Target, nitrogen fixation protein NifQ from Betaproteobacteria: MNDLSQAYLAARLAMPVARLVPAWLATALELEFGPQAPTIAALWSARHPAAVREDGTTGIDERHEEYAELLELLLEHVGRIDSHSISIARWIALSCCGKDHLWEDLGLPERPALGALMARRFPALHAKNVHNLRWKKFFYKQLCERAEVQACRAPSCAECAEYAGCFESATA

Starting design, a 66-residue minibinder: METIEEQLEKILLDSDKIKEEAKSLTKEQKEIIKKDLIEIQKVFESFPKYRDIVDKVVDFLFEVLQ

A model of the two together, with the target as the first chain:
């Protein structure tokens, strides 16, 4: 189907960016952002841990449990399941472990670019952010509420202060 | 808006259409798609809720892409 031939075109367009980031990310950035991809890749690679950048898929397994929970949240809300949307989910989840605002950790030029990306690739999740929270805060709020639904022993969202430490240490 | 499970099941239900569309793919295109399918399968290995349906879809598509 249309999704099956998309990776072929993306692979041909990713050659220049492949020097800056892993091949799977180079393909995703070129397809999603076209002429802006080299700038995004350069900024992302400057902010990303070398071990993750060098270790591809295996490096994902060495990240803490938070990465896996964020990735699952994103994968559950892809607008279309295909290799491109999955690569975008991996990129966002990896970048949530960064120290700055999510749009900065992604290498995007501004916050509205992240909102547009979320609307394009994760429309159901974008629609849930009705109060326009900063995206890292919103994602961690979703994970906190999910844990409570799964009969977490914590009695309320007030006890999510332990989760708040994660998003306060990252940004506001 | 379709859930991830509904999207995956639709691929299996549309099997004849997918087999027909695959006939127009070149050998190079098939190899690229196979590499993408392996990557997708690896991503879902860590998520038991989705692993079985993803494995089933990937197995089907590998047969189509022979």
């Amino acid at each position: 189907m249309n999704d099956l031939s998309q990776a072929y075109l993306a692979a041909r367009l990713a050659m220049p960016v492949a020097r800056l980031v892993p091949a799977w990310l180079a393909t995703a950035l070129e397809l999603e952002f076209g002429p802006q991809a080299p700038t995004i890749a350069a900024l992302w690679s400057a902010r990303h841990p070398a071990a993750v950048r060098e270790d591809g898929t295996t490096g994902i397994d060495e990240r803490h449990e938070e990465y896996a929970e964020l990735l699952e949240l994103l994968l559950e809300h892809v607008g279309r399941i295909d290799s491109h949307s999955i690569s975008i989910a991996r990129w966002i989840a990896l970048s949530c472990c960064g120290k700055d605002h999510l749009w900065e950790d992604l290498g995007l030029p501004e916050r509205p670019a992240l909102g547009a990306l979320m609307a394009r690739r994760f429309p159901a999740l974008h629609a849930k952010n009705v109060h326009n929270l900063r995206w890292k805060k919103f994602f961690y709020k979703q994970l906190c509420e999910r844990a409570e639904v799964q009969a977490c022993r914590a009695p309320s969202c007030a006890e999510c202060a332990e989760y708040a430490g994660c998003f306060e240490s990252a940004t506001a | 808006m379709e859930t991830i499970e509904e999207q995956l099941e639709k691929i299996l239900l549309d099997s004849d259409k997918i087999k027909e569309e695959a006939k127009s793919l070149t050998k190079e295109q098939k190899e690229i798609i196979k590499k993408d399918l392996i990557e997708i399968q690896k991503v879902f290995e860590s998520f038991p809720k989705y692993r079985d349906i993803v494995d089933k879809v990937v197995d089907f598509l590998f047969e189509v892409l022979q």

The site was largely helical. It combined the target's hydrophobic Leu71, Leu75, Ile81 and Ile86 with its polar Glu72, Glu76, Ser83 and Arg90, and all three binder helices reached it. Every structure, and every gain, loss or lack of effect described here, was computed rather than measured. Each mutant was compared with the best design so far, called the reference.

## Mutant 1: L8R/F47M

The binder's Leu8 rested on the target's Ile81, and its loop residue Phe47 on the target's Ala68, Leu71, Glu72 and Leu75. The pair was predicted to be strongly deleterious. No reliable pose emerged. A charge beside isoleucine may have been costly, but the two effects could not be separated.

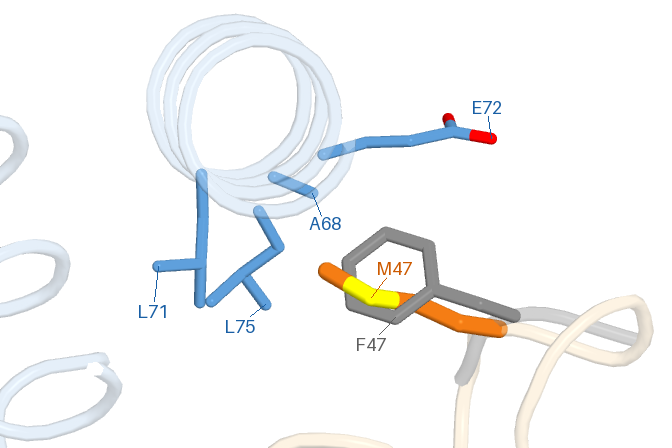
F47M near the target's Ala68, Leu71, Glu72 and Leu75, with the old side chain gray, the new one orange and target residues blue. Each close-up shows one of several predicted models, with close polar atoms joined by dashes; the text goes by what most predictions agree on, which may be fewer bonds.

## Mutant 2: D36N

Asp36, in the binder's second helix, lay against the target's Ser83. Predicted binding was weaker with asparagine, and the complex could not be modelled confidently. The change removed a charge while preserving size, though the Ser83 contact did not explain why that should matter.

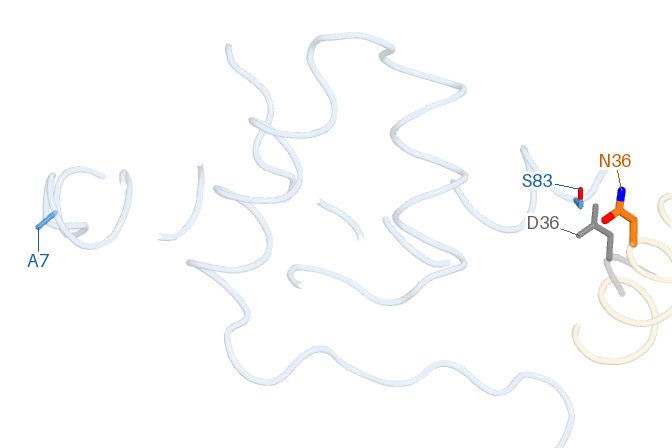
D36N with the target's Ala7 and Ser83.

## Mutant 3: F47L

The binder's Phe47 covered the target's Ala68, Leu71, Glu72 and Leu75. The calculation strongly favored leucine, and this mutant became the reference. Leu47 kept all but Leu75, and the binder shifted, bringing its Gln29 onto the target's Leu9 and its Ile32 onto Arg12 and Leu13. Binder Asp36 left Ser83 and now engaged the target's Tyr8 and Arg12. The smaller hydrophobic side chain probably let the second helix settle against the target's N-terminal helix.

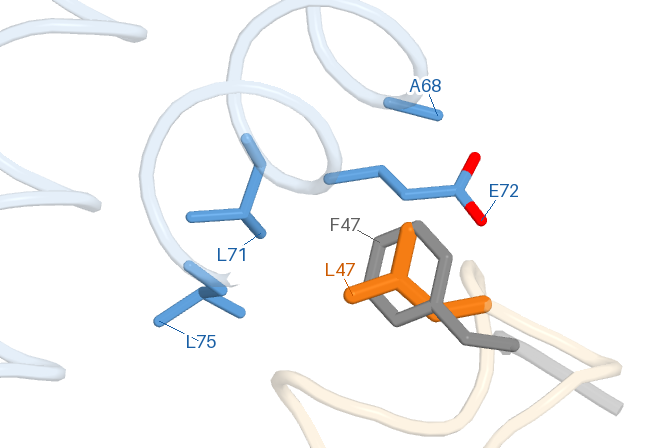
F47L with the target's Ala68, Leu71, Glu72 and Leu75.

## Mutant 4: D36G

The binder's Asp36 hydrogen-bonded to the target's Tyr8 and formed a salt bridge with Arg12. Glycine was expected to reduce affinity sharply. It made no lasting contact, and the pose moved, pulling binder Leu8 off the target's Ile81. Losing the carboxylate was the likely cause, perhaps compounded by glycine's tendency to loosen helices.

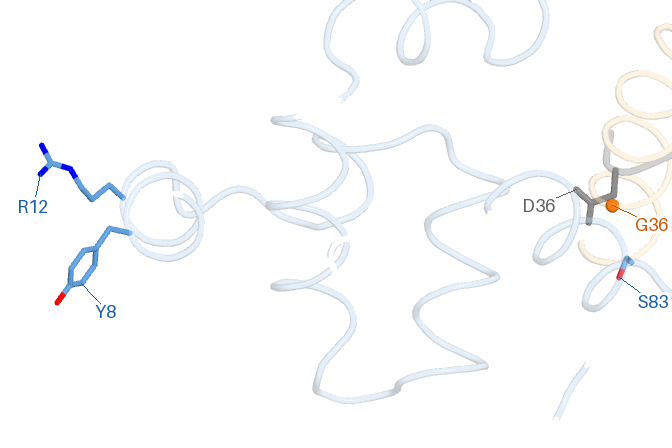
D36G with the target's Tyr8, Arg12 and Ser83.

## Mutant 5: L8K

Leu8, in the binder's first helix, packed against the target's Ile81. With lysine, predicted binding was much weaker, and no dependable pose was found. As with arginine earlier, a positive charge probably suited this hydrophobic contact poorly.

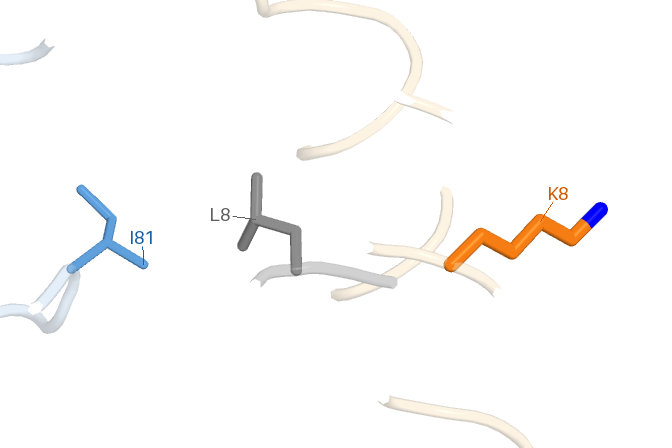
L8K, overlaid on the reference pose, with the target's Ile81.

## Mutant 6: E21D/V43A

The binder's Glu21 grazed the target's Leu4, while its Val43 sat on the target's Ile86 and Arg90. The calculation disfavored the pair. Asp21 had no stable partner, Ala43 reached only Ile86, and the pose shifted. Thinner packing at position 43 was a plausible cause, although neither change was tried alone.

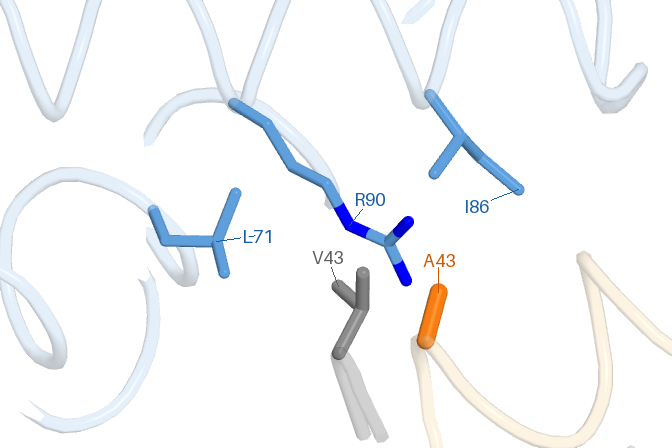
V43A with the target's Leu71, Ile86 and Arg90.

## Mutant 7: D36E/L37V

Binder Asp36 engaged the target's Tyr8 and Arg12, and binder Leu37 brushed the target's Met1. A large loss of affinity was predicted. Glu36 hydrogen-bonded to the target's Ser83 instead, Val37 lost touch, and the second helix came away from the target's Leu9 and Leu13. The longer acid may have fitted poorly, with valine possibly contributing.

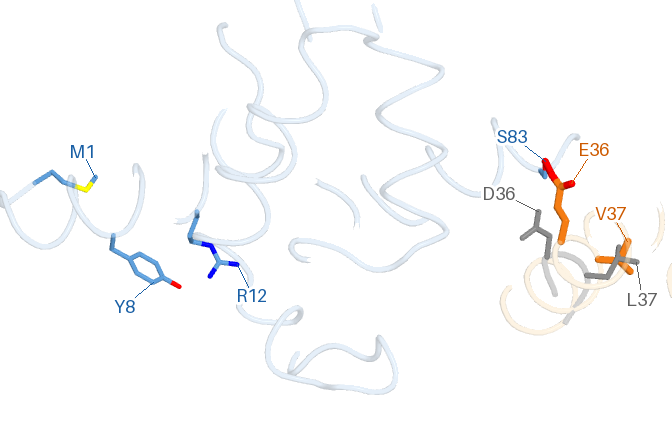
D36E/L37V with the target's Met1, Tyr8, Arg12 and Ser83.

## Mutant 8: K42D

Lys42, in the binder's second helix, had no persistent contact with the target. Aspartate was predicted to be highly deleterious. It found no partner either, while binder Asp36 stopped packing against the target's Arg12 and binder Leu61 left the target's Met1. Local contacts did not explain the result; charge reversal or a less stable helix might have been responsible.

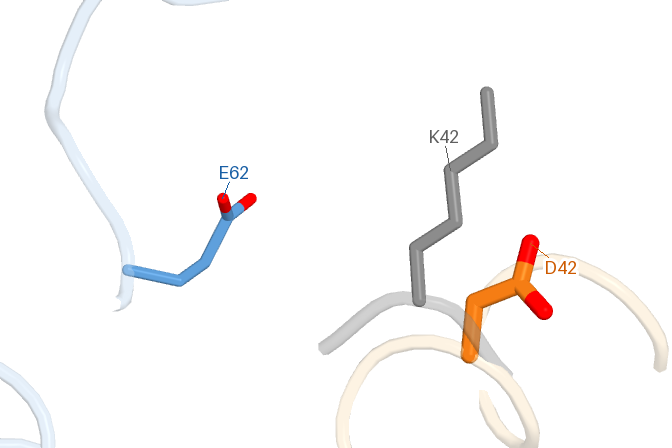
K42D with the target's Glu62.

## Mutant 9: Q29R

The binder's Gln29 leaned on the target's Leu9. Arginine was expected to reduce affinity. It formed no steady contact, and binder Ile32 and Ile33 lost packing against the target's N-terminal helix. A long, charged side chain may have kept this end of the binder helix from seating.

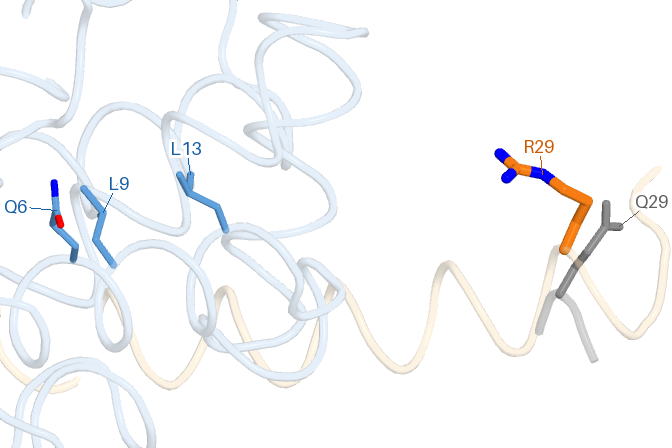
Q29R with the target's Gln6, Leu9 and Leu13.

## Mutant 10: Q29Y/F44W

Binder Gln29 touched the target's Leu9, and binder Phe44 lay on the target's Leu75 and Ile86. This combination was heavily disfavored by the calculation and yielded no trustworthy pose. Both replacements added bulk, so crowding at either position was possible.

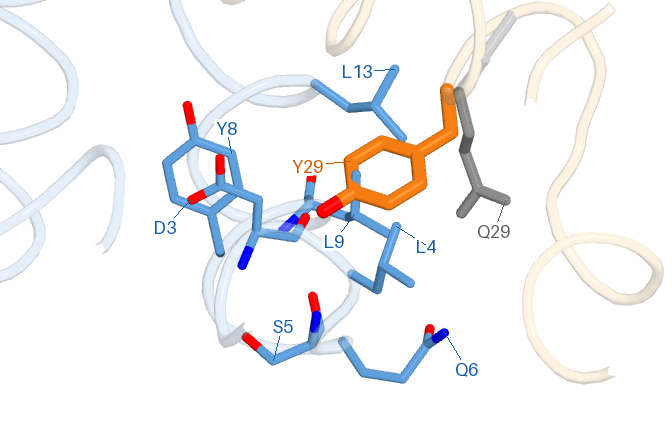
Q29Y, overlaid on the reference pose, with target residues including Leu4, Gln6, Leu9 and Leu13.

## Mutant 11: L8F/S46L

The binder's Leu8 contacted the target's Ile81, whereas its Ser46, late in the second helix, only skimmed the target's Ala68. Predicted binding was much stronger, making this the new reference. Phe8 stayed on Ile81, Leu46 reached the target's Tyr67, and binder Ile4 gained the target's Leu75. Burying more hydrophobic surface probably helped, but neither change could be credited individually.

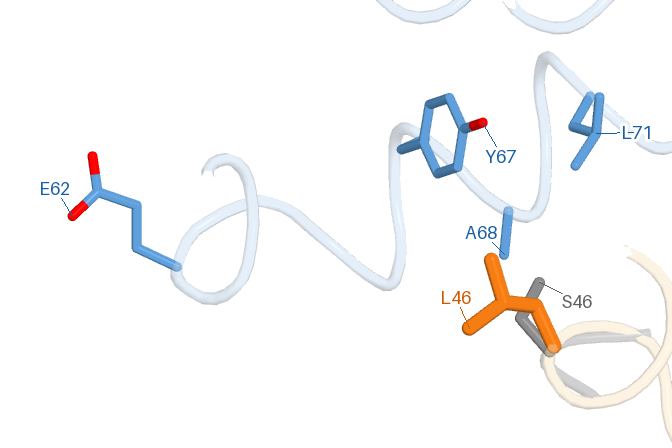
S46L with the target's Glu62, Tyr67, Ala68 and Leu71.

## Mutant 12: I33M/L47S

Binder Ile33 packed against the target's Leu4 and Leu9, and binder Leu47 against its Ala68 and Glu72. The changes were expected to reduce affinity greatly. Met33 kept both partners, while Ser47 lost Ala68 and hydrogen-bonded to Glu72. That bond may have been poor compensation for leucine's hydrophobic cover, though methionine could also have mattered.

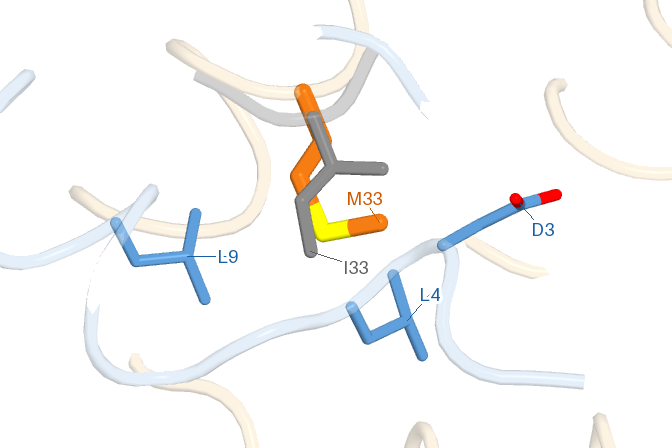
I33M with the target's Asp3, Leu4 and Leu9.

## Mutant 13: D36V

The binder's Asp36 still paired with the target's Tyr8 and Arg12, but also lay near the target's like-charged Asp3. Valine was predicted to be deleterious. It made only a glancing contact with the target's Ser83. Any relief of repulsion was apparently outweighed by losing the hydrogen bond and salt bridge.

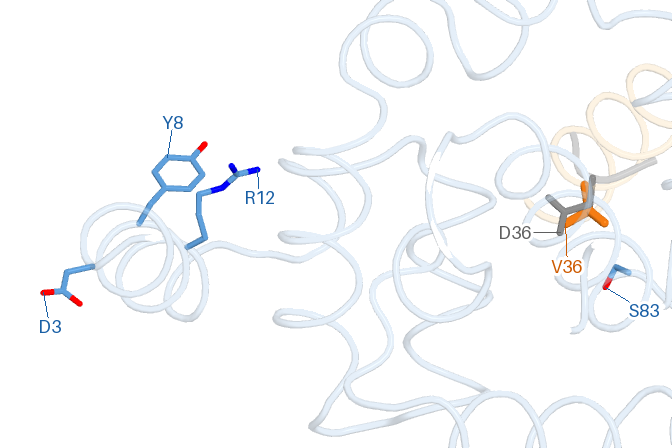
D36V with the target's Asp3, Tyr8, Arg12 and Ser83.

## Mutant 14: M1F/L25A

The binder's Met1 rested on the target's His77, and its loop residue Leu25 lightly touched the target's Leu4, Gln6 and Leu9. Predicted binding was far weaker. Phe1 moved to the target's Pro123 and Ala124, Ala25 made no stable contact, and binder Glu28 and Gln29 left the target's N-terminal helix. Either change might have loosened that edge of the interface.

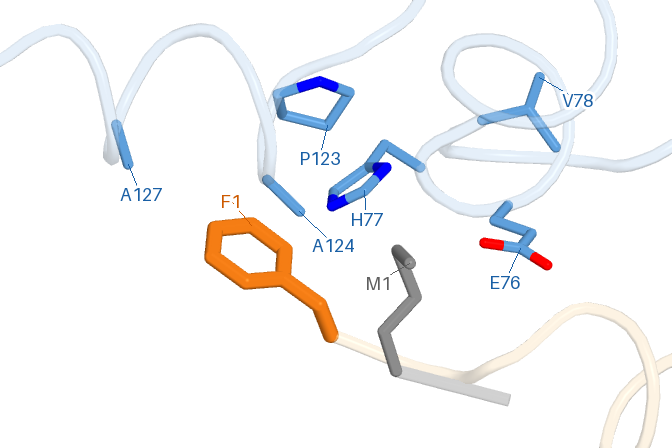
M1F with target residues including His77, Pro123 and Ala124.

## Mutant 15: D36E

Binder Asp36 held the target's Tyr8 and Arg12, close to Asp3. The calculation disfavored glutamate on its own. Glu36 barely reached the target's Ser83, and binder Glu28 and Gln29 lost their contacts with the target's N-terminal helix. Because the charge was preserved, side-chain length appeared to matter too.

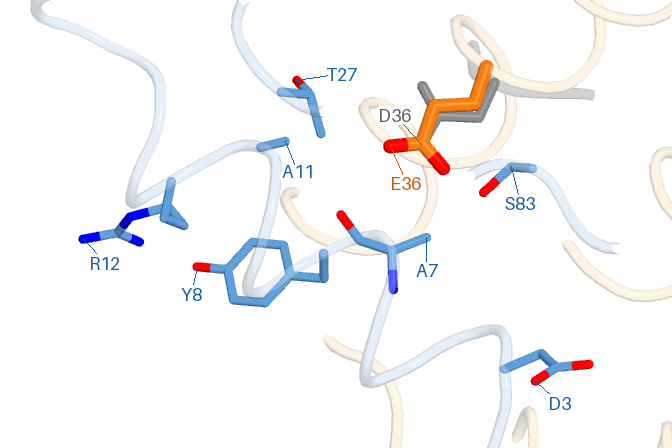
D36E with target residues including Asp3, Tyr8, Arg12 and Ser83.

## Mutant 16: M1P/E28M

The binder's Met1 touched the target's His77, and its Glu28 the target's Leu13. The pair was predicted to be roughly neutral, so the reference was retained. Pro1 had no lasting contact, Met28 stayed on Leu13, and binder Ile4 picked up the target's Ile81. These peripheral positions may have been tolerant, or their effects may have cancelled.

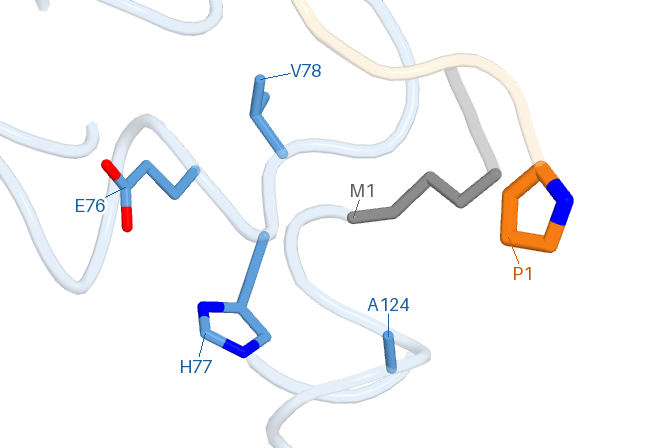
M1P with the target's Glu76, His77, Val78 and Ala124.

## What the target asked of a binder

The best design was mutant 11, carrying L8F/S46L/F47L: METIEEQFEKILLDSDKIKEEAKSLTKEQKEIIKKDLIEIQKVFELLPKYRDIVDKVVDFLFEVLQ

Its predicted binding was much stronger than that of the starting design, and its interface was modelled with confidence.

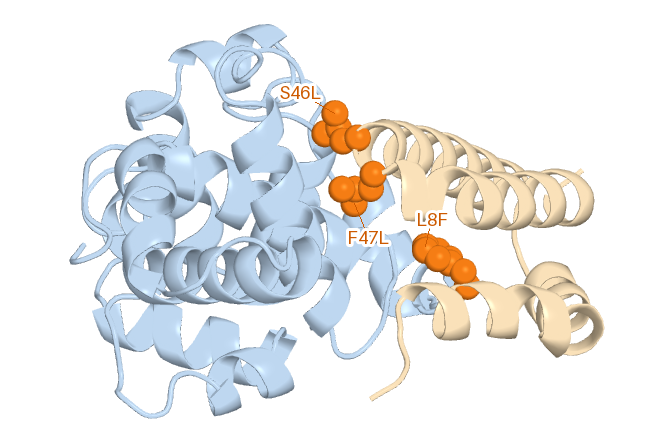
The final complex, with the target pale blue, the binder pale orange and side chains that differ from the start as orange spheres.

The predictions favored a broad hydrophobic face. Leucine was preferred to phenylalanine at binder position 47, over the target's Ala68 and Glu72. Binder Phe8 and Leu46, favored as a pair, covered the target's Ile81 and Tyr67. Binder Ile40, Val43 and Phe44 surrounded the target's Ile86, while Gln29, Ile32 and Ile33 lined the target's N-terminal helix.

Among polar positions, the predictions favored a short acid at binder position 36, facing the target's Tyr8 and Arg12, over every replacement tried. Binder Glu39 and Tyr50 bonded to the target's Arg90 and Glu76, but were never varied.

The calculations argued against positive charge at binder positions 8 and 29 and against aspartate at 42. Less certainly, since these came in pairs, they also disfavored alanine at 43, serine at 47 and larger aromatic residues at 29 and 44.